Interviewer: The target is a DNA-binding MarR family transcriptional regulator from Actinomycetes.

Target sequence: MDLAYELHDLVRTLDRAAERMLRPEGLSYSRYVALVIVCEHPGLTGRDLARGLGVSEPAASGLIKALLRDDLIENSAGPGDGNMRRLHATVAGHDKQQQCAELLGDSLDRNARAIGVDPAQLALTIRTLHDEVRIVRTDISEEPS

Starting minibinder: MRKAELYRLASELLHYIFDGGGNPDLRLSGTPDRREARRLLNQAVREHADEPDAEEIVRELGRELYERARRR

Predicted complex (target, then binder):
């Protein structure tokens, strides 16, 4: 039994399904995730977004440019921030995020219940493991890249 | 209150309920309770934004979700 293999394979299946479901909305899954984070955290910077997504700042910049082009987010310089750009979801951005969330639905939760697994407890276990892996990777792997 | 400002209020309420008003956890993978609370608050904004008491409705829901979270 290989936990990493099983998780990786499940995530690939979920990502394919999400891309297909979001296609009519014109939003890739990575852009959808970025939009969710901006919706939840008004005023975050691009560096904050990169950290939240776990990607490089240039990769986050690309997602930001796409969301700006579609008028789903906006940026502004705050008072006293100089050239610091802070991100906010527009009304259209919030509406799009919720429409996409409804399209994605809760089918994984239903699948978990169908096999006798409480989806909330499973999600908490996965989150706990994620916390452990994130702390370990931060402590160990900063140098080799 | 404009709809954009109501969405910002909903986000601030989530931070107080689940983060103690401190620095936010920027990861997408919030707890199921946090995800559900976000869904409910954003739905209330969508449904009530044009009503004169929209801010009161959103804040009242926030108080209810706060009480629920504290009783865990």
């Amino acid at each position: 039994m290989d936990l990493a293999y099983e998780l990786h394979d499940l995530v690939r299946t979920l990502d394919r399904a999400a891309e297909r479901m979001l296609r009519p909305e014109g939003l890739s899954y990575s852009r959808y995730v970025a939009l969710v984070i901006v919706c939840e955290h008004p005023g975050l910077t691009g560096r904050d977004l990169a950290r939240g997504l776990g990607v490089s700042e240039p990769a986050a910049s690309g997602l930001i440019k796409a969301l700006l082009r579609d008028d789903l987010i906006e940026n502004s310089a705050g008072p006293g921030d100089g050239n610091m750009r802070r991100l906010h979801a527009t009304v259209a951005g919030h509406d799009k995020q919720q429409q996409c969330a409804e399209l994605l639905g809760d089918s994984l939760d239903r699948n978990a219940r169908a096999i006798g697994v409480d989806p909330a407890q499973l999600a908490l276990t996965i989150r706990t493991l994620h916390d452990e892996v994130r702390i370990v990777r931060t402590d160990i792997s900063e140098e080799p890249s | 209150m404009r709809k954009a400002e109501l969405y910002r209020l909903a986000s601030e309420l989530l931070h107080y309920i689940f983060d103690g008003g401190g620095n936010p956890d920027l990861r997408l993978s919030g707890t199921p309770d946090r995800r559900e609370a976000r869904r409910l608050l954003n739905q209330a904004v969508r449904e009530h934004a044009d009503e004169p008491d929209a801010e009161e409705i959103v804040r009242e829901l926030g108080r209810e979700l706060y009480e629920r979270a504290r009783r865990r």

Designer: Every structure and binding outcome here comes from computation, not measurement.

Interviewer: The first variant is K3R/L26K. Binder Lys3 touches the target's Val91 and salt-bridges Asp95, while loop residue Leu26 rests on the target's His41 and Asp48. What happens?

Designer: It is less likely to bind, by the model, and has no reliable placement. Position 26 may need a hydrophobic side chain, though either substitution could be responsible.

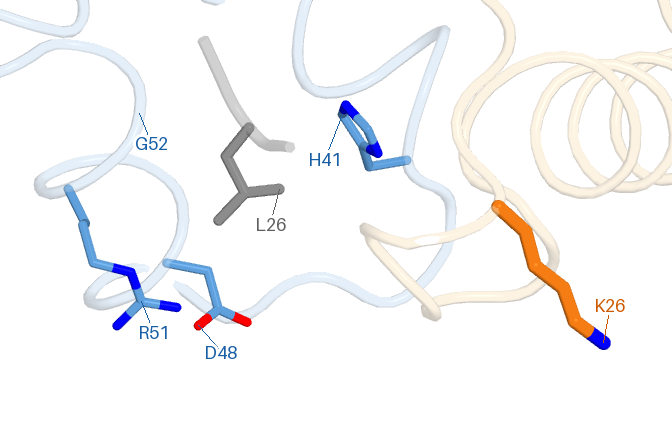
L26K overlaid on the earlier pose near target His41 and Asp48, with the old side chain gray, the new orange and target residues blue. Dashes in these pictures mark polar contacts in a single prediction; some don't hold up in repeat predictions, and the text doesn't count them.

Interviewer: What about R34K/R38N? Both arginines, in the binder's second helix, form salt bridges with target Glu40.

Designer: Predicted stability is about unchanged, so the starting design stays. Both replacements only graze Glu40, suggesting those bridges add little net stability.

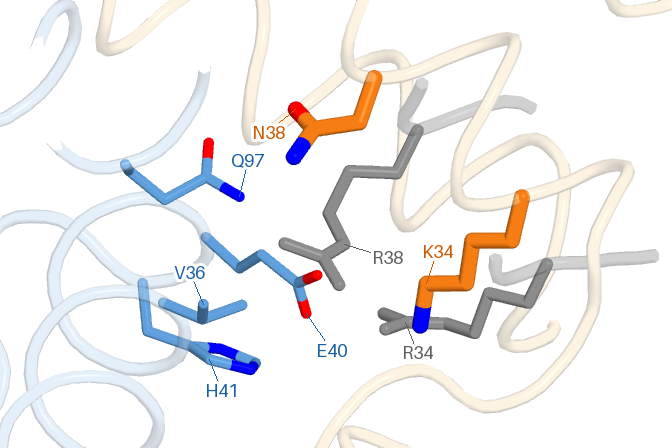
R34K/R38N near target Glu40 and Gln97.

Interviewer: And K3L/R38Q, replacing the partners of target Asp95 and Glu40?

Designer: This is predicted to destabilize the complex, leaving its arrangement uncertain. Since losing binder Arg38 is tolerated in the previous variant, losing Lys3 is a plausible, unproven cause.

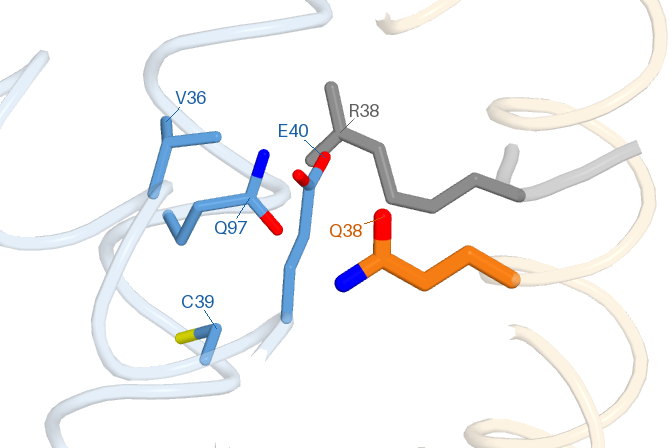
R38Q near target Cys39 and Glu40.

Interviewer: L28P/R38W changes that arginine and a loop leucine lying against target Val33 and Val36.

Designer: By the model, it is more likely to bind, and becomes the best design so far. Pro28 additionally reaches target Ile37, and Trp38 covers target Cys39 and Glu40. Proline may stiffen the loop while tryptophan buries more surface, but their contributions can't be separated.

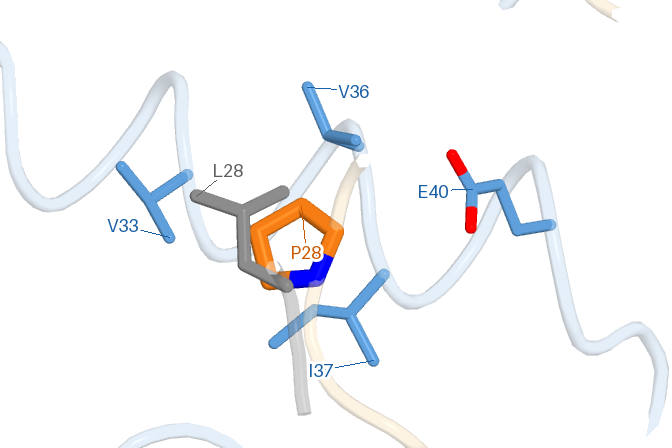
L28P beside target Val33, Val36 and Ile37.

Interviewer: Y7L/P28F replaces that proline and the first helix's Tyr7, which touches target His94 and hydrogen-bonds to Asp95 and Gln98.

Designer: The prediction is a less stable complex. Phe28 meets the same residues as proline, and Leu7 still touches His94 but lacks the hydroxyl for those bonds. Lost polar contacts or a looser loop could explain it.

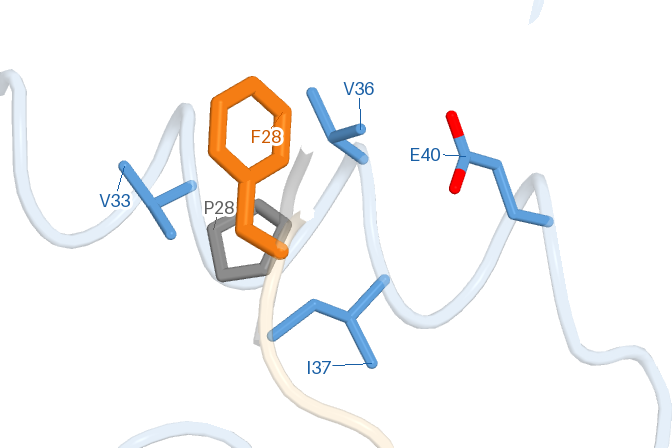
P28F beside target Val33, Val36 and Ile37.

Interviewer: How does L26W/S29Y fare? In the binder's loop, Leu26 sits on target His41 and Asp48, and Ser29 hardly reaches target Glu40 and Arg127.

Designer: The pair is predicted to stabilize the complex and is carried forward. Trp26 adds target Leu44 and Arg51 and hydrogen-bonds to Asp48. Tyr29 rests on target Val36, its backbone bonding to Glu40. The rings probably fill space the smaller residues leave open.

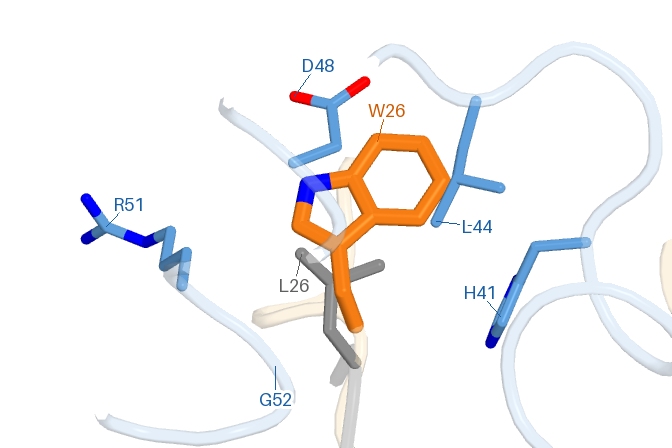
L26W among target His41, Leu44, Asp48 and Arg51.

Interviewer: Y7S/Y29R replaces two tyrosines, one at target His94 and Asp95, the other at Val36 and Glu40.

Designer: Binding becomes far less likely, by the model, and no dependable pose emerges. Serine is small and arginine charged, so presumably they can't reproduce the aromatic packing.

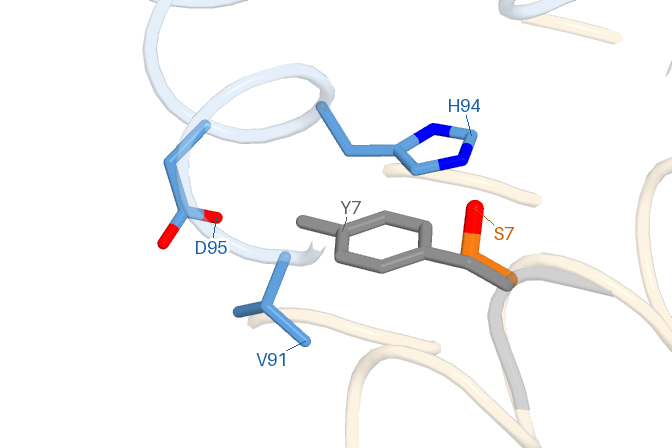
Y7S overlaid on the earlier pose near target His94 and Asp95.

Interviewer: H15N/W26F changes the loop tryptophan and the first helix's His15, which touches target His41 and hydrogen-bonds to the Glu40 backbone.

Designer: It is about as likely to bind, by the model, and isn't kept. Asn15 preserves the backbone bond. Phe26 loses target Arg51 and the Asp48 hydrogen bond but retains the other packing, suggesting the ring does most of the work.

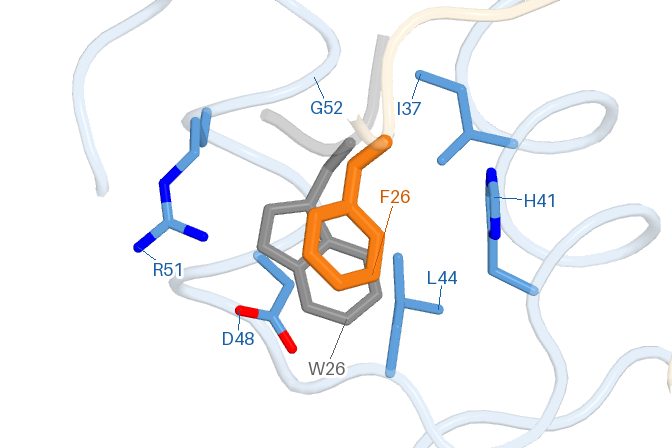
W26F among target His41, Leu44 and Asp48.

Interviewer: What of Y7R/H15L, at the binder residues that hydrogen-bond to target Asp95 and the Glu40 backbone?

Designer: It is predicted to destabilize the complex greatly, with no trustworthy placement. Leucine's side chain can't hydrogen-bond, and arginine may replace the tyrosine ring poorly.

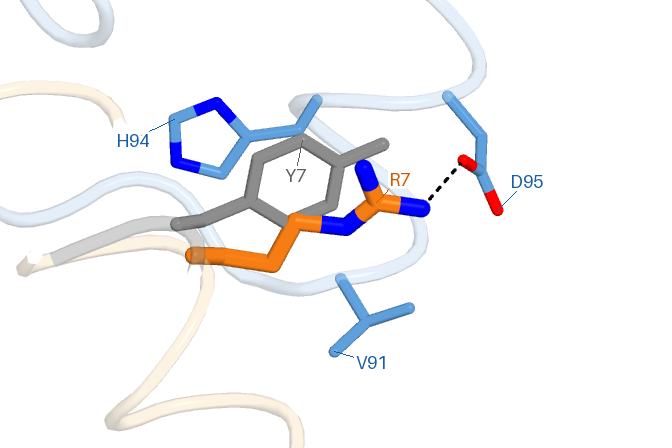
Y7R near target Val91, His94 and Asp95.

Interviewer: D25K/R27D reverses two loop charges. Asp25 skims target Arg51 and Gly52. Arg27 salt-bridges target Asp131 and hydrogen-bonds to His130, though the target's like-charged Arg127 and Arg134 lie close.

Designer: The model makes this far less likely to bind. Neither new residue holds a contact, and binder Trp26 and Tyr29 lose hydrogen bonds. Arg27 may anchor the loop despite its positive neighbours.

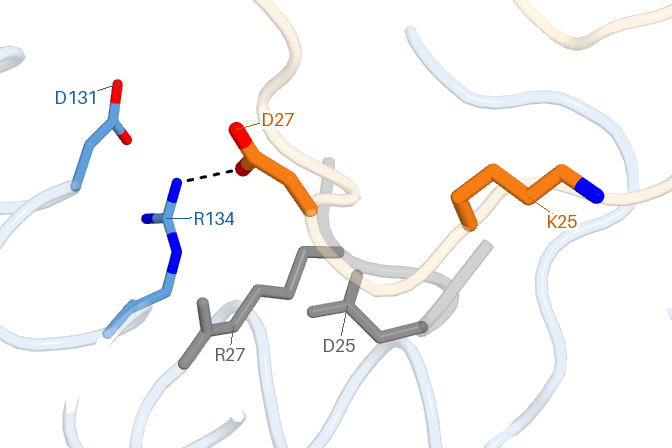
D25K/R27D near target Asp131 and Arg134, with the old binder overlaid on the new pose.

Interviewer: And P28L/R34W? The proline now touches target Ile37, and the arginine pairs with target Glu40.

Designer: A large destabilization is predicted. Trp34 meets target Glu40 and His41, but Leu28 has no stable partner, and binder Arg8 loses its contacts. Leucine does pack in the starting design, so the altered loop may depend more on proline, or the bulky Trp34 may shift the binder.

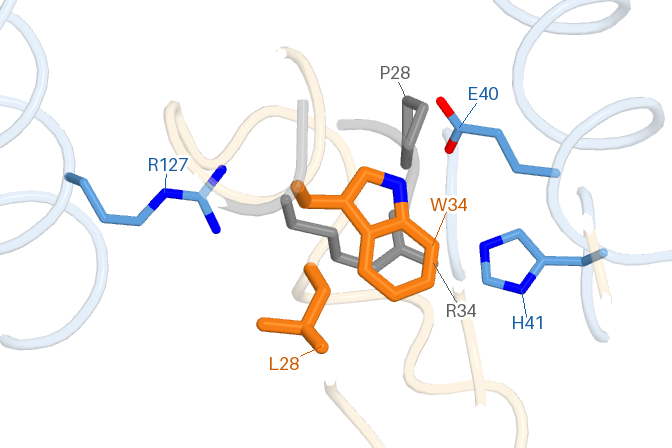
P28L/R34W near target Glu40 and His41, with the old binder overlaid on the new pose.

Interviewer: R8L/R27E replaces the partner of target Asp131, plus the first helix's Arg8, which salt-bridges target Glu74 and touches His88.

Designer: This variant is far less likely to bind, by the model, which can't place it reliably. Removing both salt bridges, and putting an acid near Asp131, probably spoils the charge match.

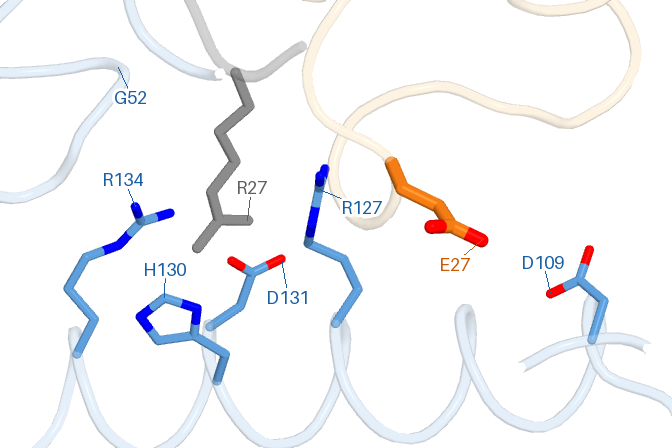
R27E overlaid on the earlier pose near target Arg127, Asp131 and Arg134.

Interviewer: R27N/R35Y makes that Asp131 partner neutral and replaces a second-helix arginine that just brushes target Asp109.

Designer: The complex is predicted to be much less stable, with no clear pose. Asparagine is short and uncharged, which again points to binder Arg27, although it never changes alone.

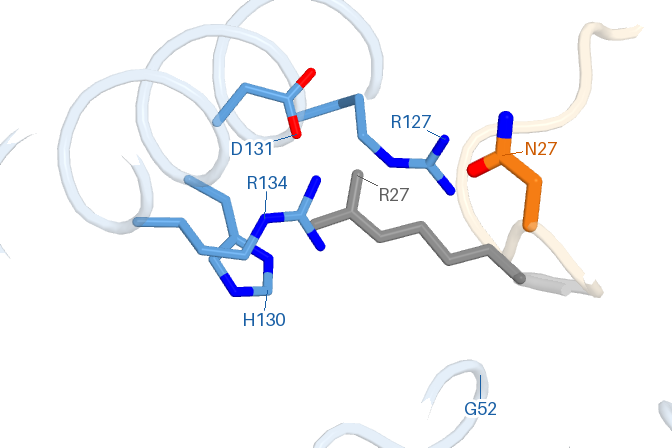
R27N overlaid on the earlier pose near target His130 and Asp131.

Interviewer: What about S11A/H15N? Both first-helix residues hydrogen-bond to the target's Glu40 backbone, and they touch its Pro42 and His41, respectively.

Designer: Binding is more likely, by the model, so both substitutions stay. Ala11 gives up its bond but keeps Pro42, while Asn15 keeps its bond. The contacts don't explain the gain, though alanine's preference for helices might contribute.

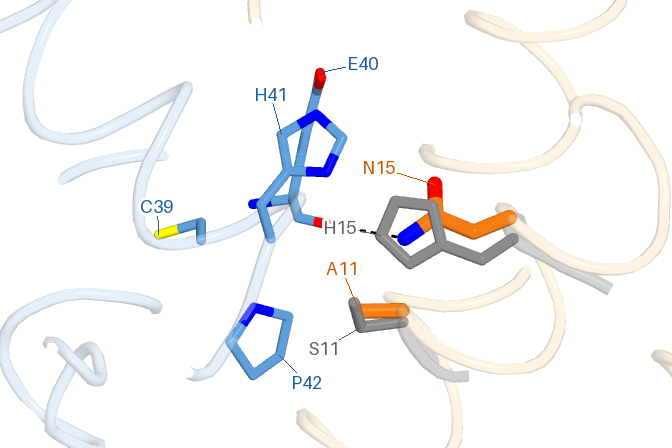
S11A/H15N beside target Glu40, His41 and Pro42.

Interviewer: R8T/W26D changes the arginine at target Pro42, Glu74 and His88, and the tryptophan at target His41, Leu44, Asp48 and Arg51.

Designer: Together they are predicted to destabilize the complex. Thr8 retains only Pro42, and Asp26 merely grazes target Arg134. Losing the Glu74 bridge may hurt, and a small acid probably suits the Asp48 patch poorly.

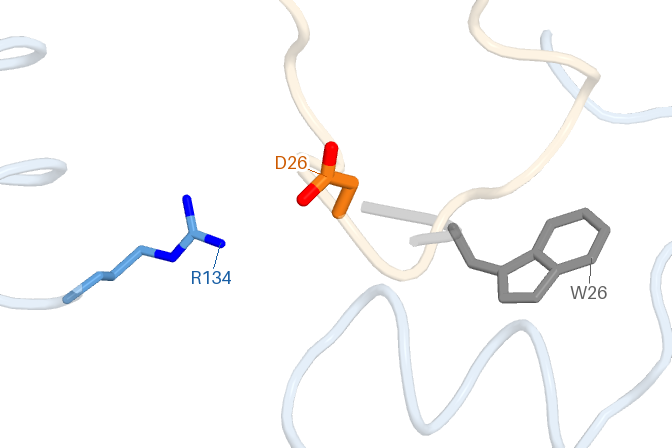
W26D near target Arg134, with the old binder overlaid on the new pose.

Interviewer: And K3R/D25L? Lys3 lies against target Val91, and Asp25 scarcely meets target Gly52.

Designer: By the model, it is far less likely to bind. Arg3 keeps Val91, but Leu25 occupies target His41 and Asp48, while binder Trp26 loses both, along with Leu44. The leucine appears to displace the tryptophan.

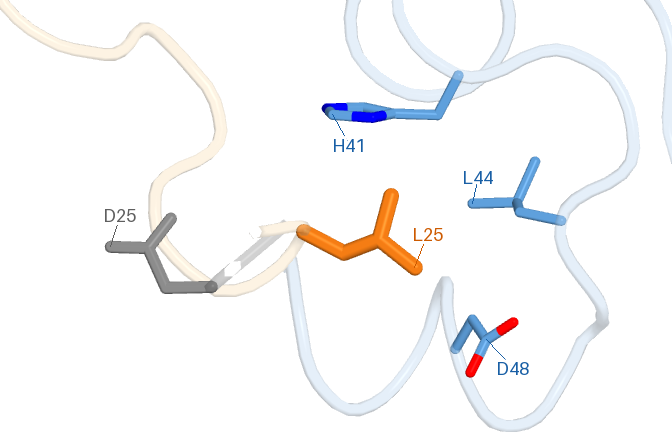
D25L beside target His41, Leu44 and Asp48.

Interviewer: N23E/N42D changes a loop asparagine with no lasting contact and a second-helix asparagine resting on target Gln98.

Designer: This is predicted to stabilize the complex, and both are kept. Glu23 only brushes target Arg51, and Asp42 target His94 and Gln98. Binder Tyr7 loses its hydrogen bonds, while binder Arg46 trades its Gln98 bond for one to the His94 backbone and a salt bridge with target Asp95. The benefit may therefore be indirect.

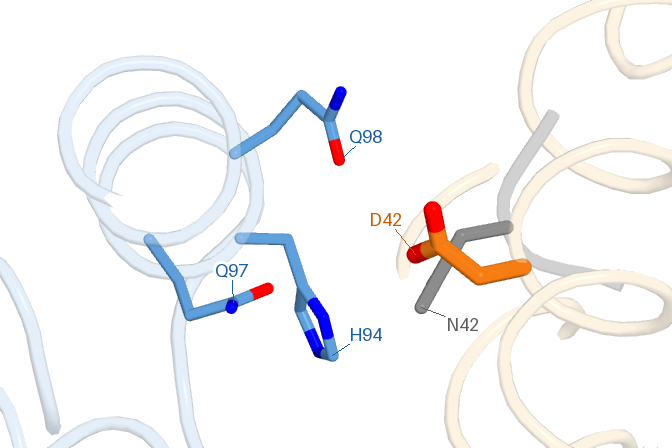
N42D near target His94, Gln97 and Gln98.

Interviewer: Which design is best overall?

Designer: The one carrying S11A/H15N/N23E/L26W/L28P/S29Y/R38W/N42D, which by the model is far more likely to bind than the start and has a confidently predicted interface.

Final sequence: MRKAELYRLAAELLNYIFDGGGEPDWRPYGTPDRREAWRLLDQAVREHADEPDAEEIVRELGRELYERARRR

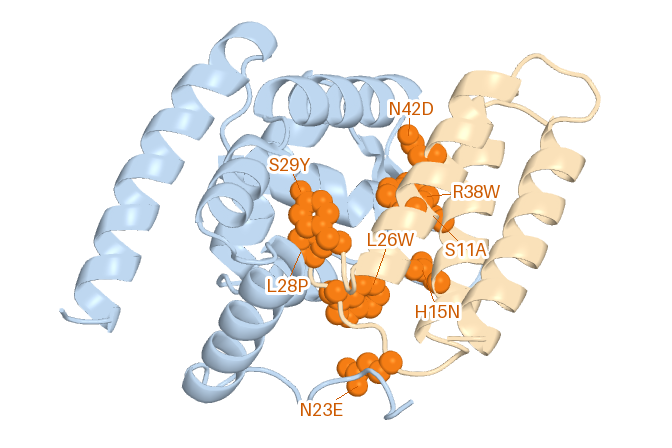
The final complex, with the target pale blue, the binder pale orange and changed side chains as orange spheres.

Interviewer: What does this target want from a binder?

Designer: In the binder's loop, the predictions favor an aromatic ring at 26 against target His41, Leu44 and Asp48, arginine at 27 for Asp131, proline at 28 on Ile37, and tyrosine at 29 on Val36. In its helices, they favor Tyr7 on target His94, Arg8 for target Glu74, a small residue at 11, a hydrogen-bond donor at 15 for the target's Glu40 backbone, Trp38 over target Cys39 and Glu40, and Arg46 for target Asp95. Acids at binder positions 23 and 42 may help from the edge.

Because the substitutions come in pairs, these individual preferences are inferences. The predictions argue against replacing binder Tyr7, Arg8 or Arg27, putting a charge at 26, or adding a hydrophobic residue at 25 that competes for the same patch.